# Substitutions in a minibinder against a DUF6966 domain-containing protein

The starting design is an 87-residue minibinder that meets its target, a DUF6966 domain-containing protein from Actinomycetes, with two helices, a strand and nearby loops. All structures and effects on binding described here come from computation rather than experiment.

Target sequence: MTDPDFDARLARLINSLDETVNLLLNHGESHWFKWATSCRAALHNNDAAAFDRALGAFGGMGTFNDLWILRVNGHAVEPDQESTVNERLTELRSLIWDDAMALRHELRASS

Starting design: DEEERALEAVRAQARFKFGIDVEPPFEIVDLPDLDEEEDPFTIPIRVRLLKTGEELKFRGYFASPEFRDEIYETLRRIAERQRRRRR

Backbone model:
Amino acid sequence: MTDPDFDARLARLINSLDETVNLLLNHGESHWFKWATSCRAALHNNDAAAFDRALGAFGGMGTFNDLWILRVNGHAVEPDQESTVNERLTELRSLIWDDAMALRHELRASS
Amino acid sequence: DEEERALEAVRAQARFKFGIDVEPPFEIVDLPDLDEEEDPFTIPIRVRLLKTGEELKFRGYFASPEFRDEIYETLRRIAERQRRRRR
Repeated sequence: MTDPDFDARLARLINSLDETVNLLLNHGESHWFKWATSCRAALHNNDAAAFDRALGAFGGMGTFNDLWILRVNGHAVEPDQESTVNERLTELRSLIWDDAMALRHELRASS
Repeated sequence: DEEERALEAVRAQARFKFGIDVEPPFEIVDLPDLDEEEDPFTIPIRVRLLKTGEELKFRGYFASPEFRDEIYETLRRIAERQRRRRR
């Protein structure tokens, strides 16, 4: 029997990844777009490794945490939208990390 | 212009990474060869803030390798000009 909190958190992670995919696509960030779509696909396939794949983006130098969507970096964004876009990206990074961590912990504890 | 864009790329990334306004003038201290850079989206950059003498080292991230290469060539020209002025 799945825990309703687990199912709700999984749905939120999927929604966060969907929004991340769209944000990255809309602003011309193809490198991390490929990562986000890969994570989303793994979740839709019920792949238990999906949480580790998502969390792997947050370690080390040159990671998802180093990404800033800026016109001067070559992204499709206007300067007056940069703060709003990156604030949302930061929120999405935190949501993805928190939910993936919690889901992985719950999955490991139930095995 | 190209030079202003490249300098603004350095300032913007320092602002978002460190919360520091890197006001001009600043000096490009180290700009390694791209041949040795494994990540085609980044430029490892070291700058010196002229008001404090502090050095910052970070990786500038760019949306495509082609754009990264354009910024690198511009920064290289700026750094060479800065070196000539230090006589």

On the binder's first helix, A9 rests against target V72, Q13 hydrogen-bonds to N73, F16 lies against W68 and L70, and K17 forms a salt bridge with D66. On its third strand, R59 touches target M61, while Y61 reaches E29, H31, L67 and N73. Binder F62, A63 and F67 gather around the target loop from V72 to H75, and binder F41 meets target H31.

## F41->H

Q: Binder F41 sits in a loop against target H31. Would F41->H hurt binding?

A: No, it is predicted to have no real effect. Histidine keeps the H31 contact, perhaps because one flat ring can stand in for another. The starting design remains the working design, which changes only when a variant improves on it.

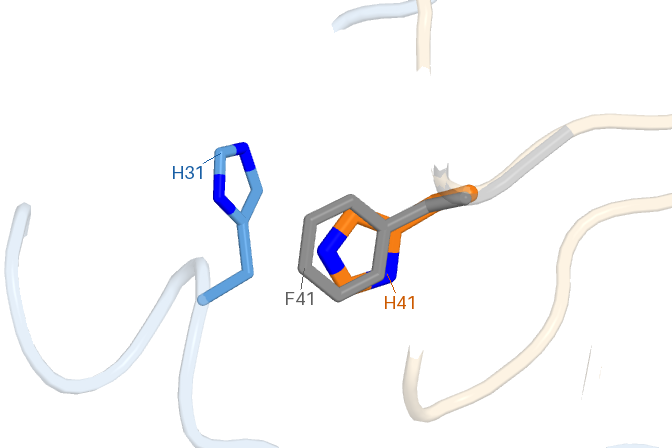
F41->H beside target H31, with the old side chain in gray, the new one in orange and the target in blue. Each close-up shows one of several predicted models, with close polar atoms joined by dashes; only those that persist from model to model count as bonds in the text.

## F62->Q

Q: Binder F62, a loop residue, lies against target N73. With F62->Q, would the binder hold on more firmly?

A: No, far less firmly by prediction, so F62 stays. The variant cannot be placed reliably on the target, leaving its contacts unknown. A flexible, polar glutamine may fail to support the loop as phenylalanine does.

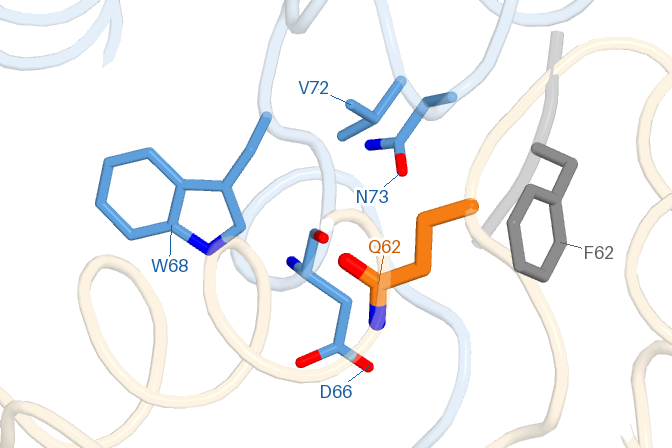
F62->Q overlaid on the earlier design's pose, with target D66, W68, V72 and N73.

## F58->L

Q: Binder F58, on the third strand, has no consistent contact with the target. How does predicted affinity change with F58->L?

A: Predicted affinity rises sharply, and L58 enters the working design. Leucine only grazes target M61, but binder R59 now meets target G62, and binder Y61 gains a contact with W32 and a hydrogen bond to the G62 backbone. Y61 also lets go of target E29, and binder Q13 loses its bond to N73. The smaller side chain may help indirectly, by letting the strand settle differently against the target.

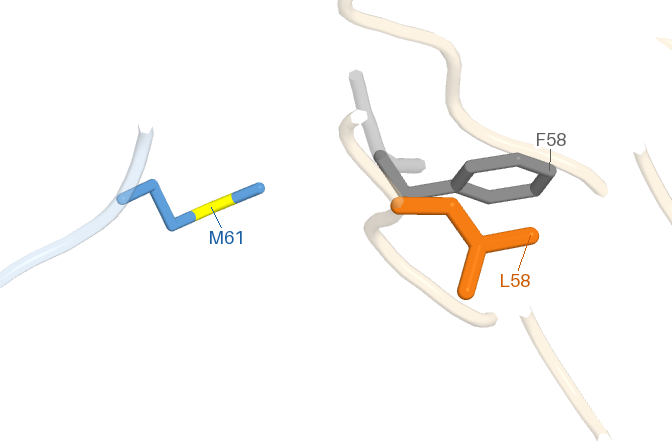
F58->L with target M61.

## F41->N

Q: Suppose F41->N replaces the binder ring that lies against target H31. Does the design become a poorer binder?

A: Yes, a much poorer one is predicted, and F41 stays. Asparagine hardly reaches H31, and binder R59 and Y61 lose their respective contact and hydrogen bond with target G62. Since histidine is tolerated, the missing ring is a likelier cause than polarity.

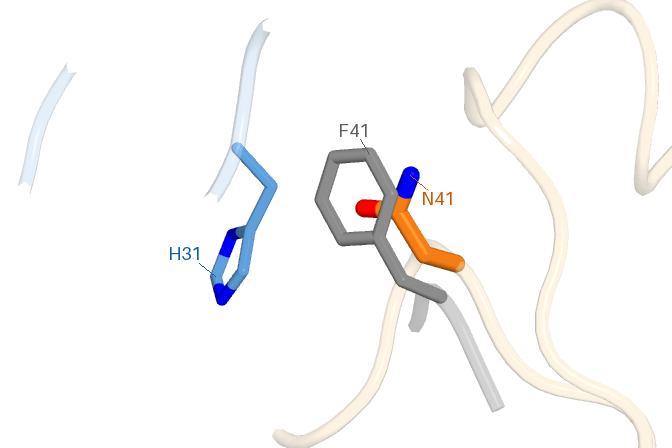
F41->N with target H31.

## F62->W

Q: F62->W enlarges the binder ring beside target N73. Is this variant a stronger binder than the working design?

A: No, it is predicted to be far weaker and is dropped. Tryptophan still touches N73, so the contacts do not explain the fall. Together with the glutamine result, this suggests a site that needs phenylalanine's particular size and shape.

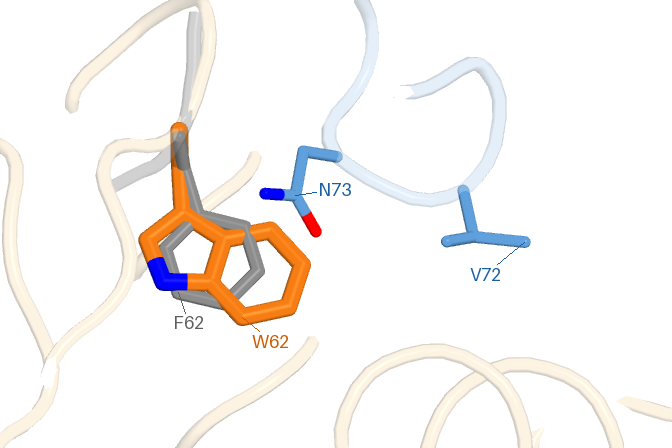
F62->W with target V72 and N73.

## F16->R

Q: In the working design, F16 on the first helix nestles among target W68, L70, E82 and N86. Would F16->R be a gain or a loss for binding?

A: A predicted loss, so F16 stays. Arginine keeps only the W68 contact, and the salt bridge from binder K17 to target D66 disappears. A flexible, charged chain probably fills this partly hydrophobic site less well, even with acidic E82 nearby.

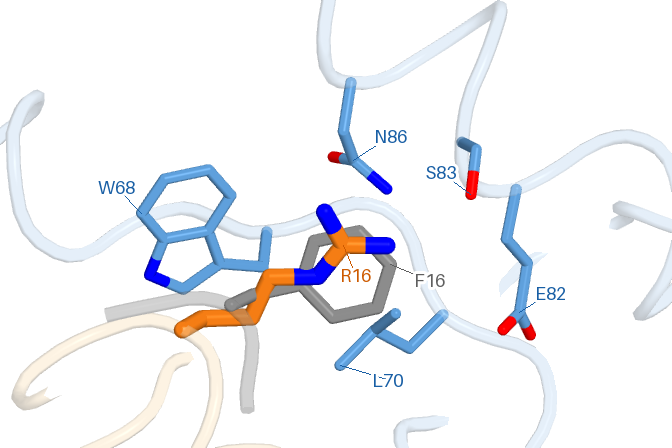
F16->R with target W68, L70, E82, S83 and N86.

## F41->T

Q: F41->T swaps the binder ring at target H31 for a short, branched side chain. Would it hurt binding?

A: Yes, it is predicted to hurt badly and is not kept. Threonine still touches H31, and the backbone of binder A63 gains a hydrogen bond to target S30. However, binder A9, F16 and R59 lose contact with target V72, N86 and M61, respectively. Without a ring here, the whole binder may sit differently.

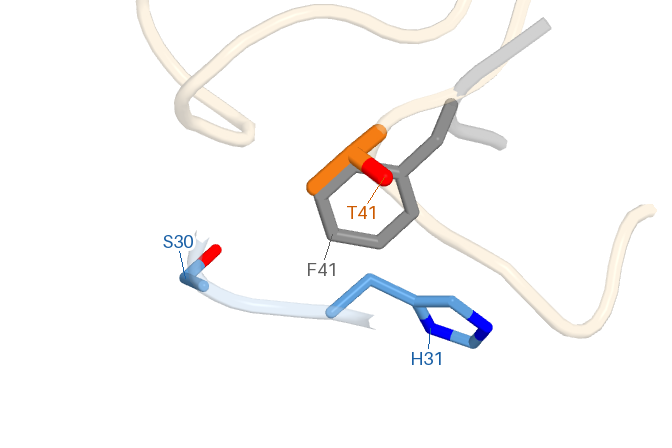
F41->T with target S30 and H31.

## R59->Y

Q: Binder R59, on the third strand, lies along target M61 and G62. Would R59->Y give a firmer hold?

A: No, the predicted hold is less firm, and R59 stays. Tyrosine keeps G62 but trades M61 for target D66. Arginine's flexibility, or its positive charge near acidic D66, may suit this surface better than a rigid, neutral ring.

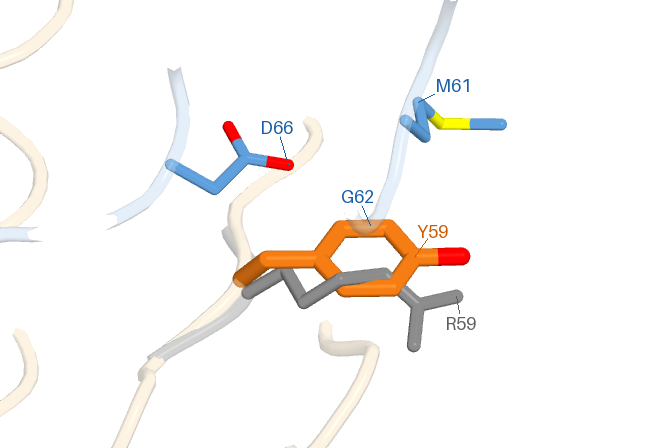
R59->Y with target M61, G62 and D66.

## E8->Q

Q: Binder E8, on the first helix, leans on target V72. What happens to predicted affinity with E8->Q?

A: Predicted affinity falls, so E8 is retained. Glutamine only brushes V72. The two side chains are similar in size, so the charge may help position this part of the helix, though the contacts do not show how.

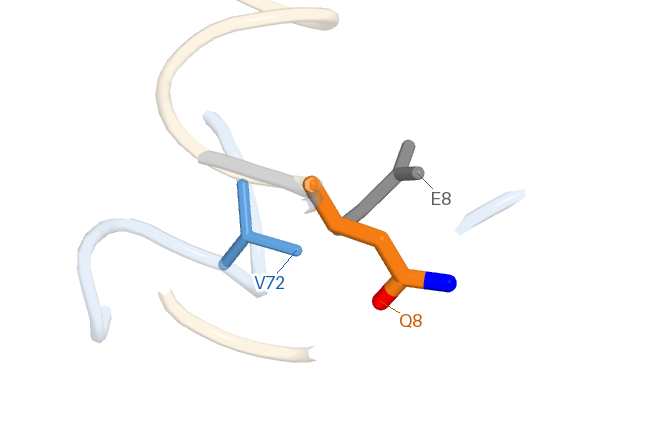
E8->Q with target V72.

## F67->V

Q: Binder F67, on the second helix, covers target V72, N73 and G74. Suppose F67->V is present: is the binder poorer?

A: No, it is predicted to be better, and V67 is carried forward. Valine keeps N73 and G74 while giving up V72. Binder R5 now touches V72 and hydrogen-bonds to its backbone, and binder A12 meets target L70. Removing bulk plausibly lets the first helix approach the target loop.

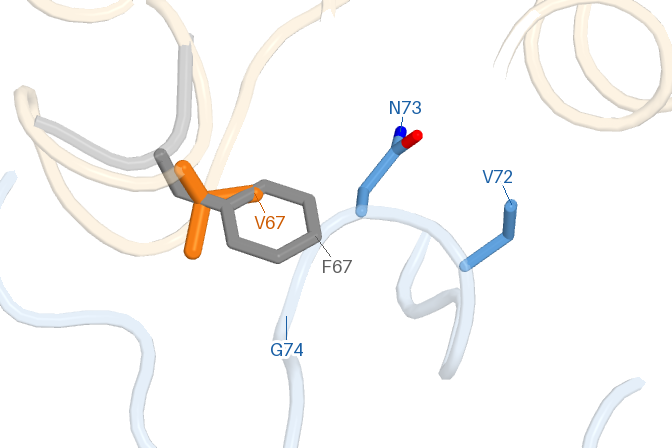
F67->V with target V72, N73 and G74.

## E80->R

Q: Binder E80, on the second helix, makes no lasting target contact. Is the E80->R variant stronger than the working design?

A: No, the two are about equivalent in predicted binding, and E80 stays. Arginine does not engage the target either, which may be why reversing the charge matters little. Binder A9 loses its contact with target V72, and binder D39 loses a hydrogen bond to target H31, without evident cost.

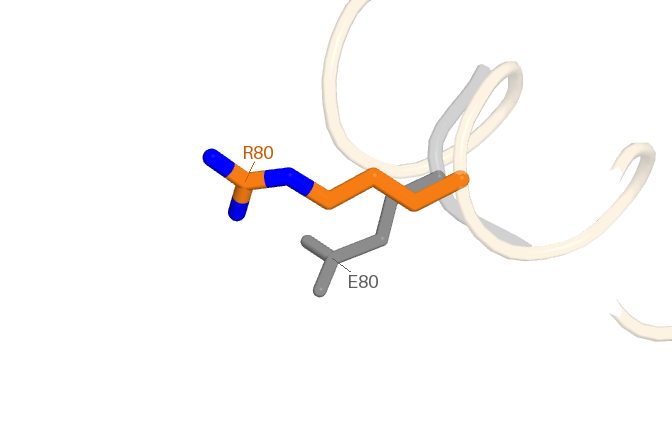
E80->R, with no target residue near enough to be drawn.

## E37->I

Q: Binder E37 lies in a loop with no regular partner on the target. Would E37->I be a gain or a loss?

A: Neither, according to the prediction, and the working design is unchanged. Isoleucine also finds no partner, so its hydrophobic surface presumably adds nothing to the interface.

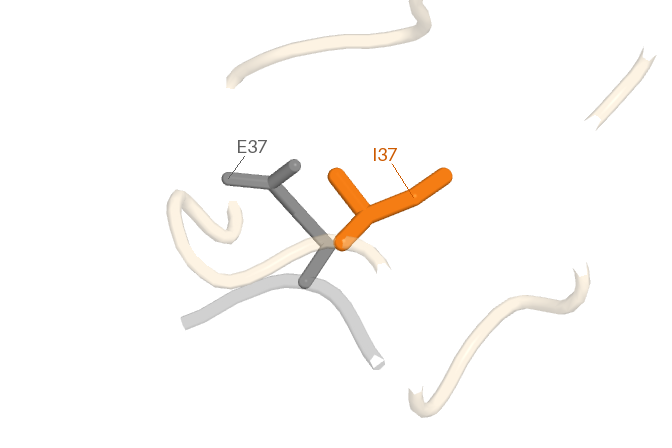
E37->I, with no target residue close enough to show.

## F41->Y

Q: F41->Y adds a hydroxyl to the binder ring facing target H31. Would that hurt how the binder sticks?

A: No, little effect is expected, and F41 remains. Tyrosine preserves the H31 contact, consistent with a position that needs a flat ring but accepts polar atoms on it.

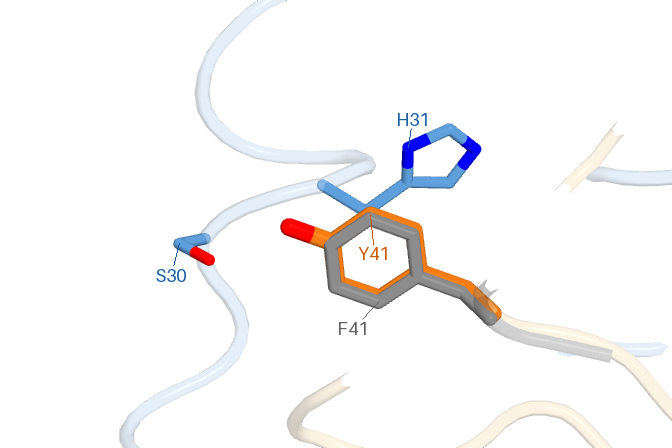
F41->Y with target S30 and H31.

## A63->N

Q: Binder A63, in a loop, touches target G74 and H75 and shares a backbone-to-backbone hydrogen bond with N73. With A63->N, would the binder hold on more firmly?

A: No, about as firmly as before in the model, so A63 stays. Asparagine keeps those contacts and adds hydrogen bonds to the backbones of target G28 and G74, while binder Y61 picks up E29 and H75. Meanwhile, binder A12, K17 and D39 lose their respective interactions with target L70, D66 and H31. The gains and losses may cancel.

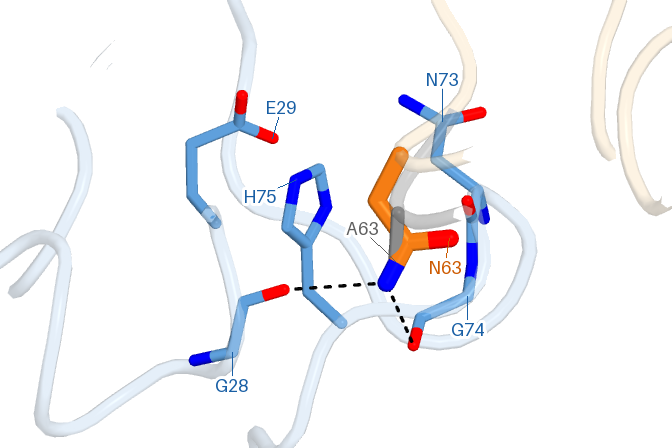
A63->N with target G28, E29, N73, G74 and H75.

## A9->S

Q: Binder A9, on the first helix, rests against target V72. How does predicted affinity respond to A9->S?

A: Predicted affinity rises, and S9 joins the working design. Serine exchanges the V72 contact for a hydrogen bond to target N73, while binder R59 loses touch with target M61. The small hydroxyl probably gives N73 a polar partner without crowding the loop.

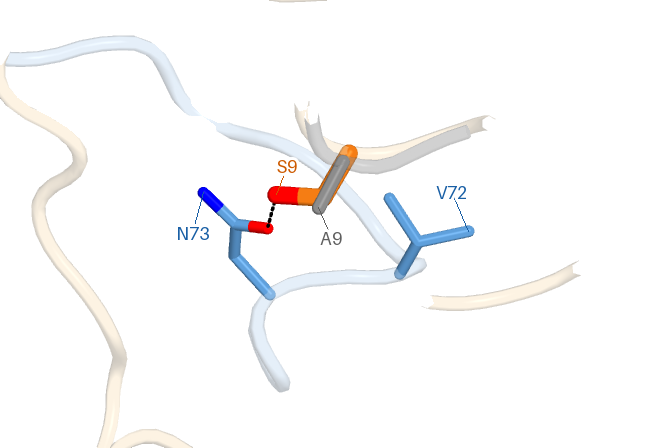
A9->S with target V72 and N73.

## F41->Y alongside S9

Q: With S9 in place, binder F41 still lies against target H31. Suppose F41->Y is made now: does the binder become poorer?

A: No, it is predicted to be about as good as before, and F41 is kept. Tyrosine again meets H31, and its hydroxyl appears to add little.

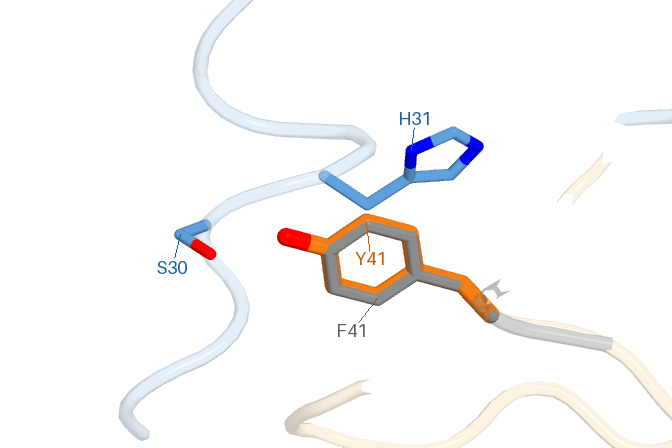
F41->Y beside target S30 and H31.

## F58->L/F67->V/A9->S

The best design overall carries F58->L/F67->V/A9->S. It is predicted to bind far better than the starting design, and its interface is modelled with confidence.

Final design: DEEERALESVRAQARFKFGIDVEPPFEIVDLPDLDEEEDPFTIPIRVRLLKTGEELKLRGYFASPEVRDEIYETLRRIAERQRRRRR

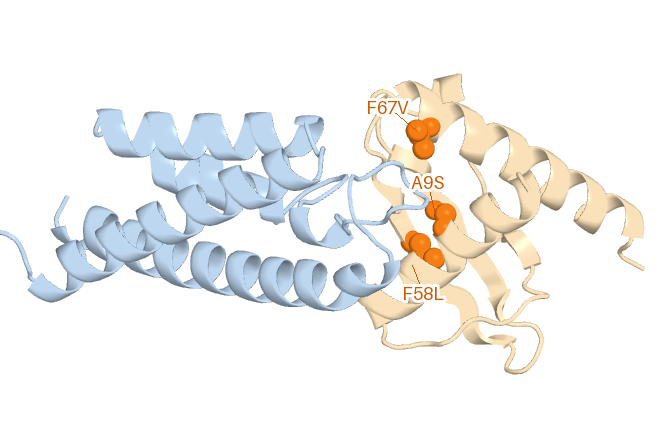
The whole final complex, with the target in pale blue, the binder in pale orange and the side chains changed by F58->L/F67->V/A9->S as orange spheres.

## What this target wants from a binder

The predictions favor a close fit around the target loop from V72 to H75. Binder R5 and E8 meet V72, while S9 and the backbones of Y61 and A63 hydrogen-bond to N73. Around this loop, binder position 8 does better with glutamate than glutamine, position 9 with serine than alanine, and position 62 far better with phenylalanine than glutamine or tryptophan.

Rings carry much of the remaining interface. Binder F16 suits the patch around target W68 and L70, and binder Y61 spans target H31, W32 and L67. Binder position 41 accepts phenylalanine, histidine or tyrosine against H31. Near target D66, binder K17 supplies a salt bridge, and arginine is favored over tyrosine at 59.

At binder positions 58 and 67, the predictions favor smaller hydrophobic side chains over phenylalanine, apparently because they let other residues reach the target. They argue against short, ringless side chains at 41 and arginine at 16. They show no benefit from the substitutions at 37 and 80, away from the target, or from extra hydrogen bonds at 63 that come with losses elsewhere.